# Mutations in a nanobody modelled against a TGS domain-containing protein

The target is a TGS domain-containing protein from the unclassified Parcubacteria group.

Target sequence: MGLVPDSALDVLIKKSYELLGLITFFTTGADETRAWTLKKGMTAPQAGGAIHSDFEKKFIKAEVINWQTLSEAGPPRLGEAGGFSQAKEKGLLRIEGKEYIIQDGDVIVIKHGV

Starting nanobody, numbered sequentially along the chain: QVQLQESGGGSVQPGGSLTLSCAASGYTDSIFAMGWFRQAPGKENEGVAAINLLFGSTTYADSVKGRFTISRDNAKDTVYLRMNSLKPEDTAIYYCASSRDINLFWEDFDYWGQGTQVTVSS

Computed backbone of the complex, before any changes:
């Protein structure tokens, strides 16, 4: 189960998004995993801006992994959302800059400045 | 230059309650999580409770779930840890900590207060 929905409703929502030119990306942590809607073709800073307006302006980099690759990295450890710690240890996170185009199913961590 | 000041520690009998406060000052506009860690004598530091300051979502260590509640004030500069049904095992120095990441991971809390003692004994 982990970081992404697997219900029939979730599949329908995803298919509708594809038809509308929308993608879904995720943020995750020990507290929750949250889904975000973005127009296809938008950059990592723009994804940051969808979360909070200051994140676009203060963007430094994004750590990115596809949700399916994340689920294959290993089972979540107790108290973690998904296997993010394991993916980091295995070197599976990509470091992406301001020109990266967010892809459907990306799980991201935005690193931002002051 | 984030500065964290804990208060509210003290001694209480088993079953009692305490509320800890943590006030953040300095460069606080980039803090997106605050939380509480504790260290009992001879033991390693452990995460206790944390709150995402942007979304309000929380997480707790299993050992305190249902007994402790983390909350924040509306200004997001102060968080509280309400500790109910305290046990001798909760005796520790409690540290407030903050993170600049919106992705709440226990290992990413990078600014820490000086700690406040909580003692639970008969």
């Amino acid at each position: 189960m982990g970081l992404v929905p697997d219900s029939a409703l979730d599949v329908l929502i995803k298919k509708s998004y594809e038809l509308l030119g929308l993608i879904t990306f995720f943020t995750t942590g020990a507290d929750e995993t949250r889904a975000w809607t973005l127009k296809k073709g938008m950059t990592a800073p723009q994804a940051g801006g969808a979360i909070h307006s200051d994140f676009e302006k203060k963007f430094i980099k994004a750590e990115v992994i596809n949700w399916q690759t994340l689920s294959e990295a290993g089972p979540p450890r107790l108290g973690e959302a998904g296997g993010f710690s394991q993916a980091k240890e295995k070197g599976l996170l990509r470091i992406e800059g301001k020109e990266y185009i967010i892809q459907d199913g990306d799980v991201i961590v935005i690193k931002h400045g002051v | 230059q984030v500065q964290l000041q804990e208060s509210g520690g003290g001694s209480v009998q088993p079953g009692g309650s305490l509320t800890l406060s943590c006030a953040a000052s300095g460069y606080t506009d980039s803090i997106f999580a605050m939380g509480w860690f504790r260290q009992a004598p001879g033991k390693e530091n452990e995460g206790v409770a944390a709150i995402n300051l942007l979304f309000g979502s929380t997480t707790y260590a299993d050992s305190v779930k249902g007994r402790f509640t983390i909350s924040r004030d509306n200004a997001k500069d102060t968080v509280y840890l309400r500790m109910n049904s305290l046990k001798p095992e909760d005796t520790a120095i409690y540290y407030c900590a903050s993170s600049r990441d919106i992705n709440l991971f226990w290992e990413d809390f990078d600014y820490w207060g000086q700690g406040t003692q909580v003692t639970v004994s008969s």

All structures and outcomes here are computational predictions, not measurements.

## Trial 1: F32W

Binder F32, in CDR1, rests against target F55 and H112. With tryptophan in its place, predicted affinity falls sharply relative to the starting design. No reliable binding pose emerges, possibly because the larger indole does not fit against these target rings.

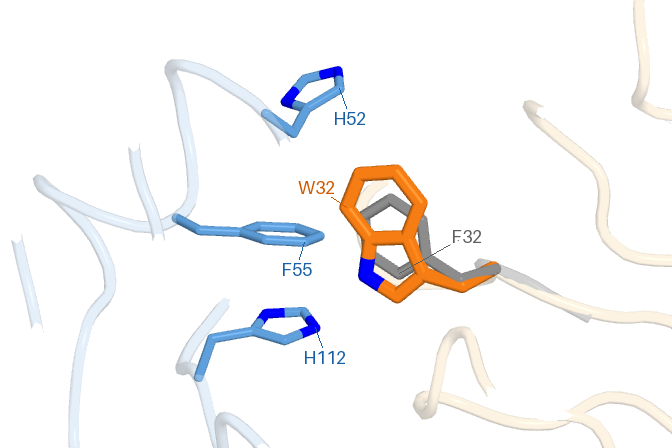
F32W laid onto the earlier design's pose, with the old side chain in gray, the new one in orange and target H52, F55 and H112 in blue. These views use one predicted model apiece and draw its polar contacts as dashes; the text follows the consensus of the predictions, so the two can differ.

## Trial 2: N103I

In CDR3, binder N103 hydrogen-bonds to the backbone of target T28 and I108 and touches V109. Isoleucine makes the modelled interaction much weaker. Its contacts are uncertain, but a hydrocarbon side chain cannot replace the amide's hydrogen bonds, which probably accounts for the loss.

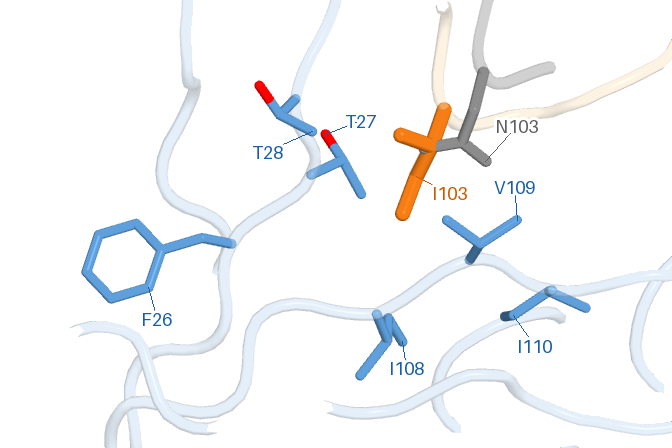
N103I with target F26, T27, T28, I108, V109 and I110.

## Trial 3: F32L

Leucine replaces binder F32, the ring lying against target F55 and H112. Predicted affinity falls steeply, and the nanobody cannot be placed with confidence. Taken with F32W, this suggests that hydrophobicity is not enough and that the size and flat shape of the phenyl ring matter.

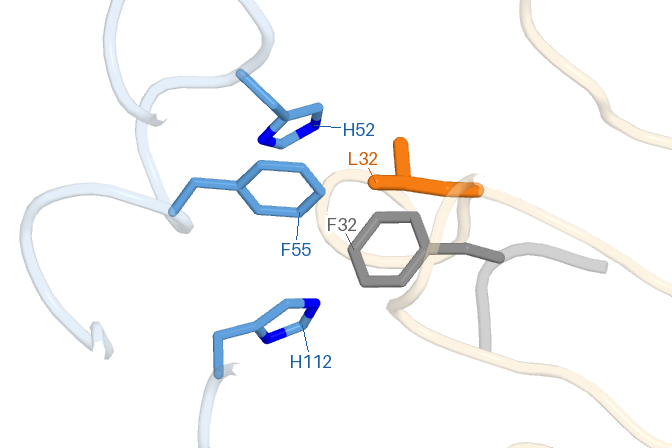
F32L with target H52, F55 and H112.

## Trial 4: S30W+N103T

Binder S30, in CDR1, only grazes target K58, H112 and V114, while binder N103 bonds to the target backbone. The modelled interaction becomes far weaker with both replaced, leaving no dependable pose. Threonine may be too short to make asparagine's bonds, or tryptophan may crowd the interface; the trial cannot separate the two.

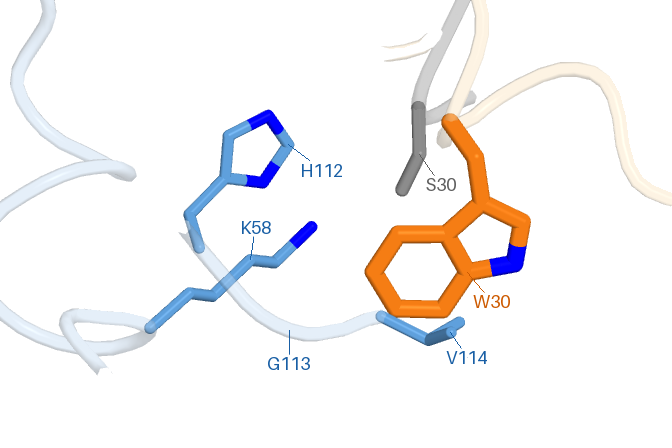
S30W laid onto the earlier design's pose, with target K58, H112, G113 and V114.

## Trial 5: F55P

Binder F55, in CDR2, lies against R34 and W36 on a target strand. Proline brings a large fall in predicted affinity. The new contacts are unresolved, but proline removes the aromatic surface and restricts the backbone, either of which could unsettle the loop.

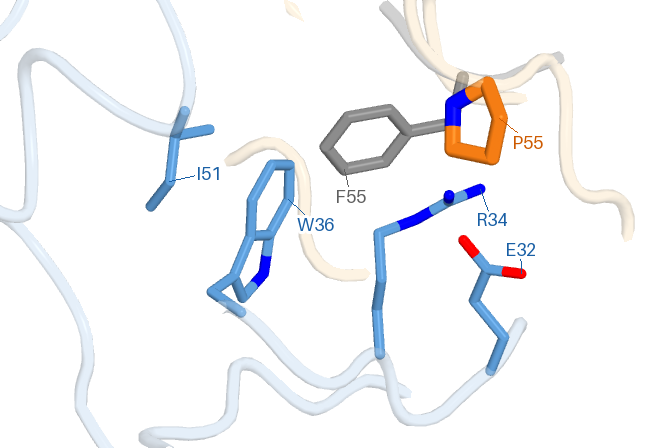
F55P laid onto the earlier design's pose, with target E32, R34, W36 and I51.

## Trial 6: N52S

Binder N52, in CDR2, forms a hydrogen bond with target D31. With serine, the modelled interaction gets much weaker, and no clear binding mode is found. Serine can also donate a hydrogen bond, but its shorter side chain may not reach the carboxylate.

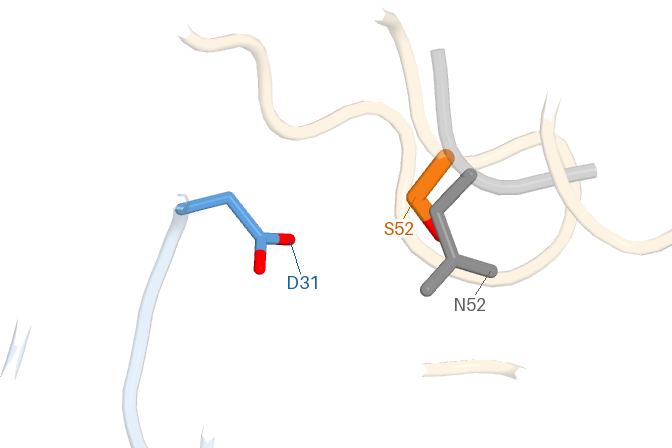
N52S with target D31.

## Trial 7: S30Q+R100H

Binder S30 makes only glancing contact with target K58, H112 and V114. Binder R100, in CDR3, touches target V114 and hydrogen-bonds through its own backbone to H112. Predicted affinity rises, and the double mutant becomes the current lead.

Q30 now rests on target V114, while H100 keeps the arginine's contacts and adds packing against target H112. A closer fit around the target's C-terminal end is the likely reason, although neither mutation can be credited alone.

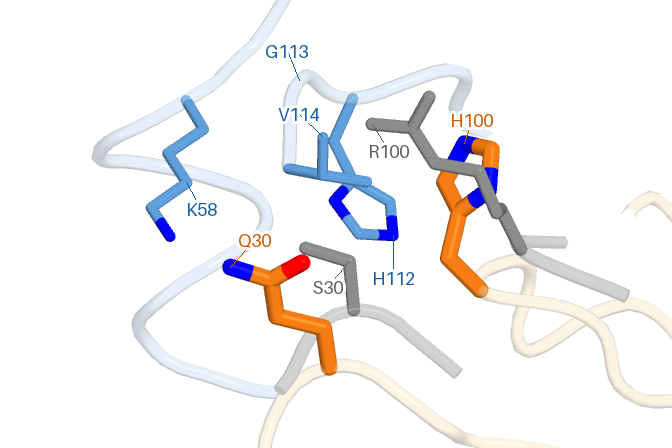
S30Q+R100H with target K58, H112, G113 and V114.

## Trial 8: F55Y

This mutation adds a hydroxyl to binder F55, which sits against target R34 and W36. The modelled interaction is far weaker than that of the current lead. With no trustworthy pose, the contacts do not explain why so small a change costs so much here.

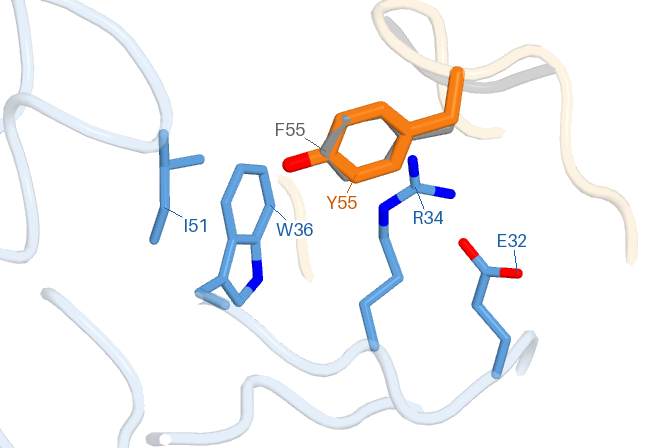
F55Y with target E32, R34, W36 and I51.

## Trial 9: F32Y+W106Y

In the current lead, binder F32 touches target H52, F55 and H112, and binder W106, in CDR3, brushes target A30 and G79. Predicted affinity falls when both become tyrosine.

Y32 gains a hydrogen bond to target D54 and stays against F55 and H112, but loses H52. Y106 settles on target G79, and binder framework residue D62 loses contact with target L78. The lost packing may outweigh the new bond, with either mutation potentially responsible.

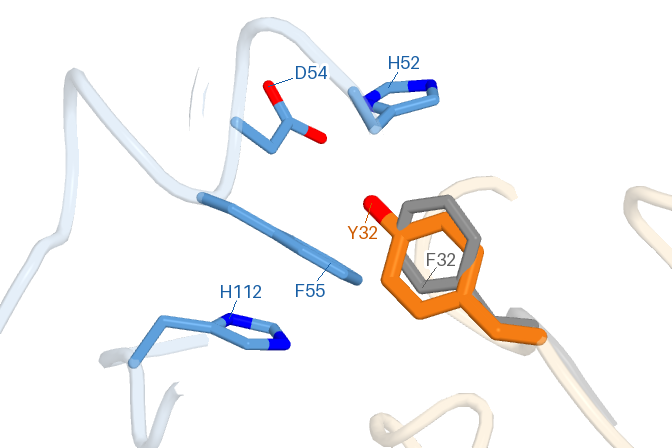
F32Y with target H52, D54, F55 and H112.

## Trial 10: E107Y

Binder E107, in CDR3, scarcely reaches target S85. Tyrosine leaves the modelled interaction much weaker and the pose undetermined. That marginal contact does not explain the result; the glutamate might instead support the shape of CDR3.

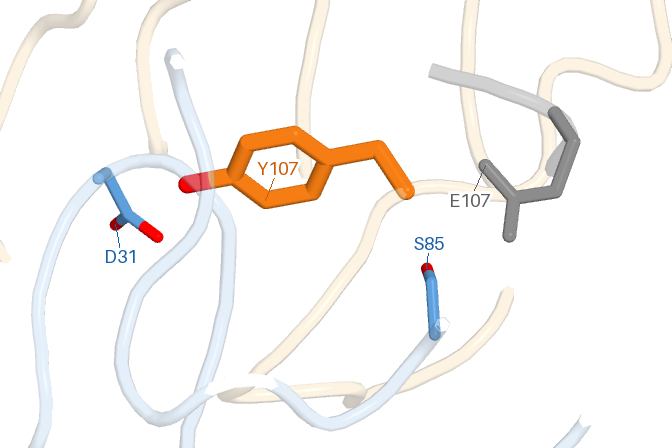
E107Y laid onto the earlier design's pose, with target D31 and S85.

## Trial 11: F105N

Binder F105, in CDR3, nestles among target T28, G29, F84 and V109. On mutation to asparagine, predicted affinity falls a long way. No convincing complex is obtained, probably because a small polar amide cannot cover this largely nonpolar patch.

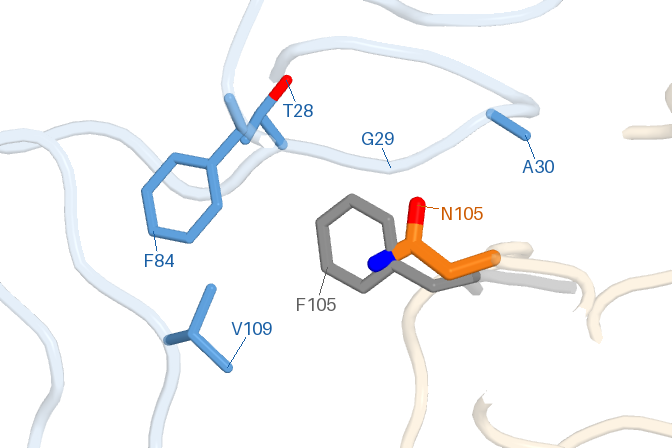
F105N laid onto the earlier design's pose, with target T28, G29, A30, F84 and V109.

## Trial 12: L104K

Binder L104, in CDR3, shares a backbone-to-backbone hydrogen bond with target A30 and leans on D31. The modelled interaction gets far weaker with lysine, and the binding geometry is uncertain. Lysine could in principle keep the backbone bond, so the likelier problem is a long, charged side chain where leucine packs, even with an aspartate nearby.

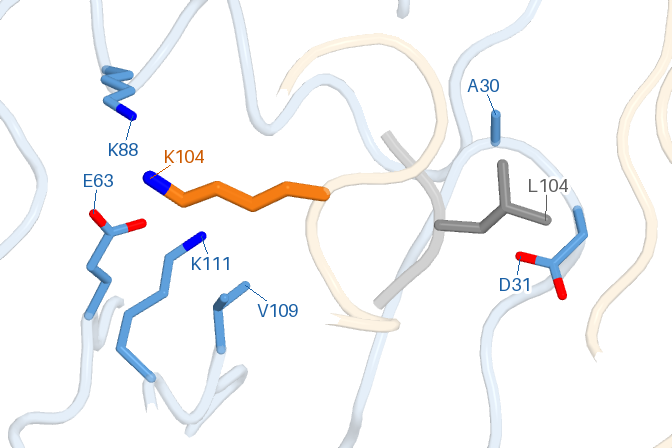
L104K laid onto the earlier design's pose, with target A30, D31, E63, K88, V109 and K111.

## Trial 13: S57T

Binder S57, in CDR2, hydrogen-bonds to target D31 and lies against D31 and E32. Threonine causes a steep fall in predicted affinity, with no reliable pose. Since the hydroxyl is retained, the added methyl may crowd the site or turn that hydroxyl away.

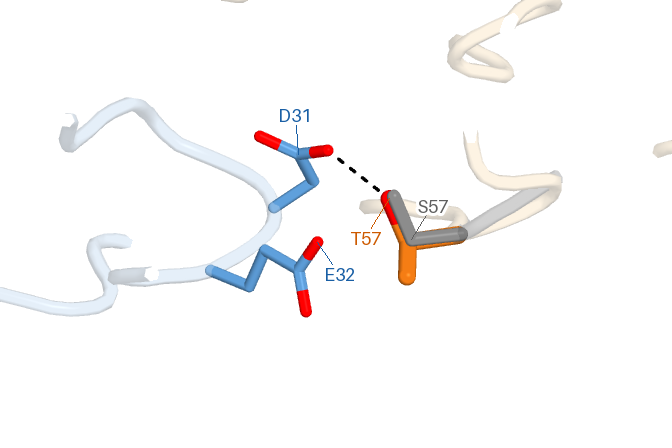
S57T with target D31 and E32.

## Trial 14: S57H+D108Q

These mutations replace binder S57, beside target D31 and E32, and binder D108, a CDR3 residue salt-bridged to target K111. Together they make the modelled interaction much weaker. The new contacts cannot be assigned. Histidine may be too bulky, consistent with S57T, but removing the charge of D108 could also contribute.

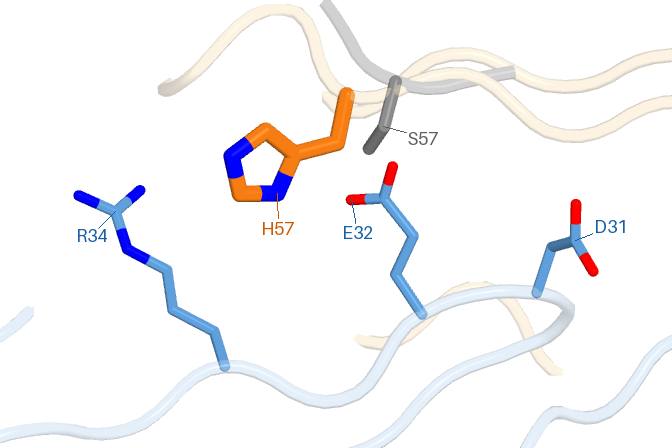
S57H with target D31, E32 and R34.

## Trial 15: D101Y

Binder D101, in CDR3, forms a salt bridge with target K111. With tyrosine, the modelled interaction gets stronger, and D101Y joins S30Q+R100H in the current lead.

Y101 packs against target K111. Elsewhere, binder H100 gains a hydrogen bond to the backbone of target H112, and binder N103 gains one to the backbone of target I110. The ring plausibly suits lysine's long aliphatic stem and seats CDR3 better along the strand, while binder D108 remains available to pair with the charge.

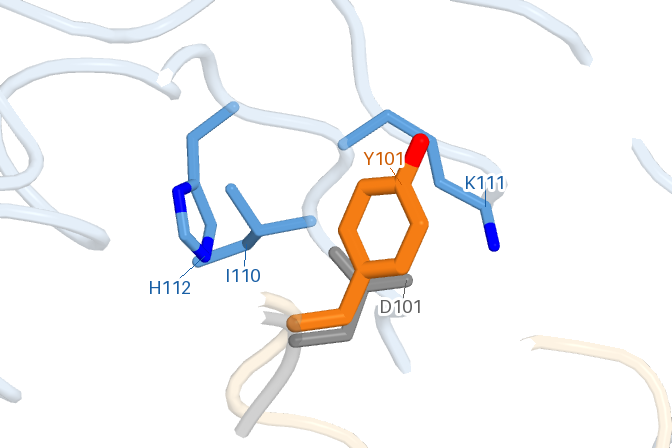
D101Y with target I110, K111 and H112.

## Trial 16: I102V

Binder I102, in CDR3, touches target F55 and hydrogen-bonds through its backbone to target H112. Predicted affinity rises with valine, so the mutation is carried into the current lead.

V102 keeps the contact with target F55, though the backbone bond is no longer seen. In CDR2, binder L54 now reaches target F55, and binder F55 reaches target I51. The smaller side chain may let CDR2 settle closer to these helical residues.

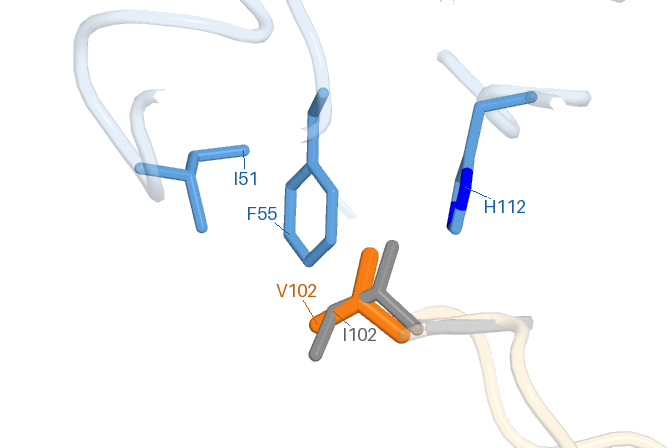
I102V with target I51, F55 and H112.

## Trial 17: F55Y+D110I

Binder F55 now contacts target R34, W36 and I51, whereas binder D110, in CDR3, has no consistent contact with the target. Predicted affinity is essentially unchanged by the pair, and the current lead is retained.

Y55 keeps target R34 and W36 but trades I51 for E32, and binder I110 makes no lasting contact. Binder L54 loses target F55, and binder N103 loses its bond to the backbone of target I110. The contrast with trial 8 could reflect D110I or the intervening D101Y and I102V; the contacts do not settle which.

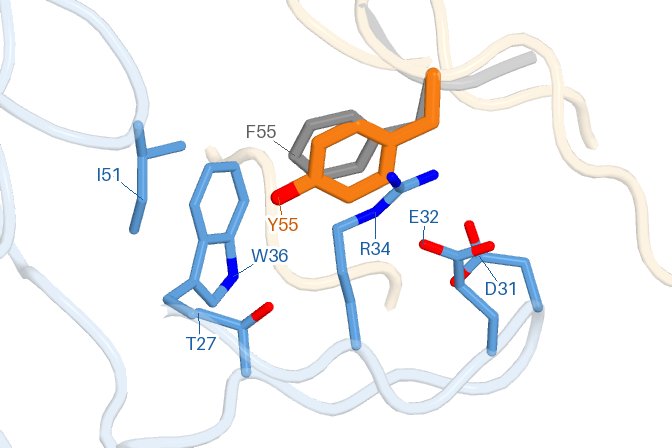
F55Y with target T27, D31, E32, R34, W36 and I51.

## Final design: S30Q+R100H+D101Y+I102V

The best design is the one from trial 16. Its interface is confidently predicted, and its modelled interaction is far stronger than that of the starting nanobody.

Final sequence: QVQLQESGGGSVQPGGSLTLSCAASGYTDQIFAMGWFRQAPGKENEGVAAINLLFGSTTYADSVKGRFTISRDNAKDTVYLRMNSLKPEDTAIYYCASSHYVNLFWEDFDYWGQGTQVTVSS

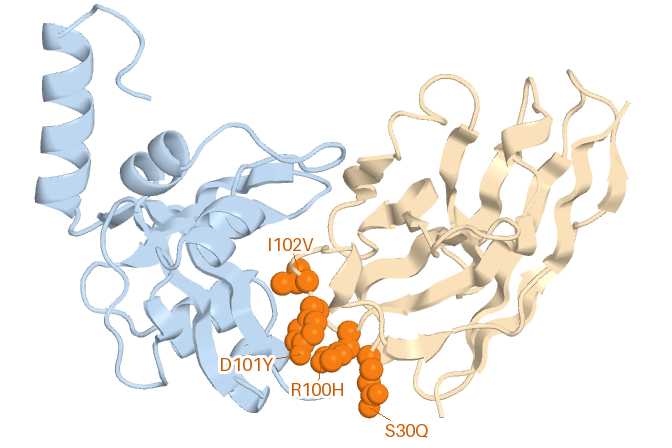
The final complex, with the target in pale blue, the binder in pale orange and the side chains that differ from the start as orange spheres.

## What the predictions favor against this target

The predictions favor a CDR3 that hydrogen-bonds to the target's strand backbone and packs closely around it. Binder N103 supplies an amide for target T28, I108 and I110, binder L104 a nonpolar side chain beside target D31, and binder F105 a ring for the patch around target F84 and V109. Tyrosine is preferred to aspartate at binder position 101, with D108 still pairing with target K111, and valine to isoleucine at 102. Binder Q30 and H100, tested only together, suit the region around target H112 and V114.

In the other binder loops, phenylalanine is the best residue tried at 32. N52 and the small S57 provide hydrogen bonds to target D31 and appear sensitive to side-chain size. Position 55 favors an aromatic ring against target R34 and W36, with phenylalanine the safer choice because tyrosine is tolerated in only one of the two settings tried.

The binder changes to avoid, by these predictions, are removing the amide at 52 or 103, adding bulk at 57, placing tryptophan or leucine at 32 or proline at 55, and making 104 or 105 charged or polar. Light contact is no assurance that a position is free to vary, as E107Y shows.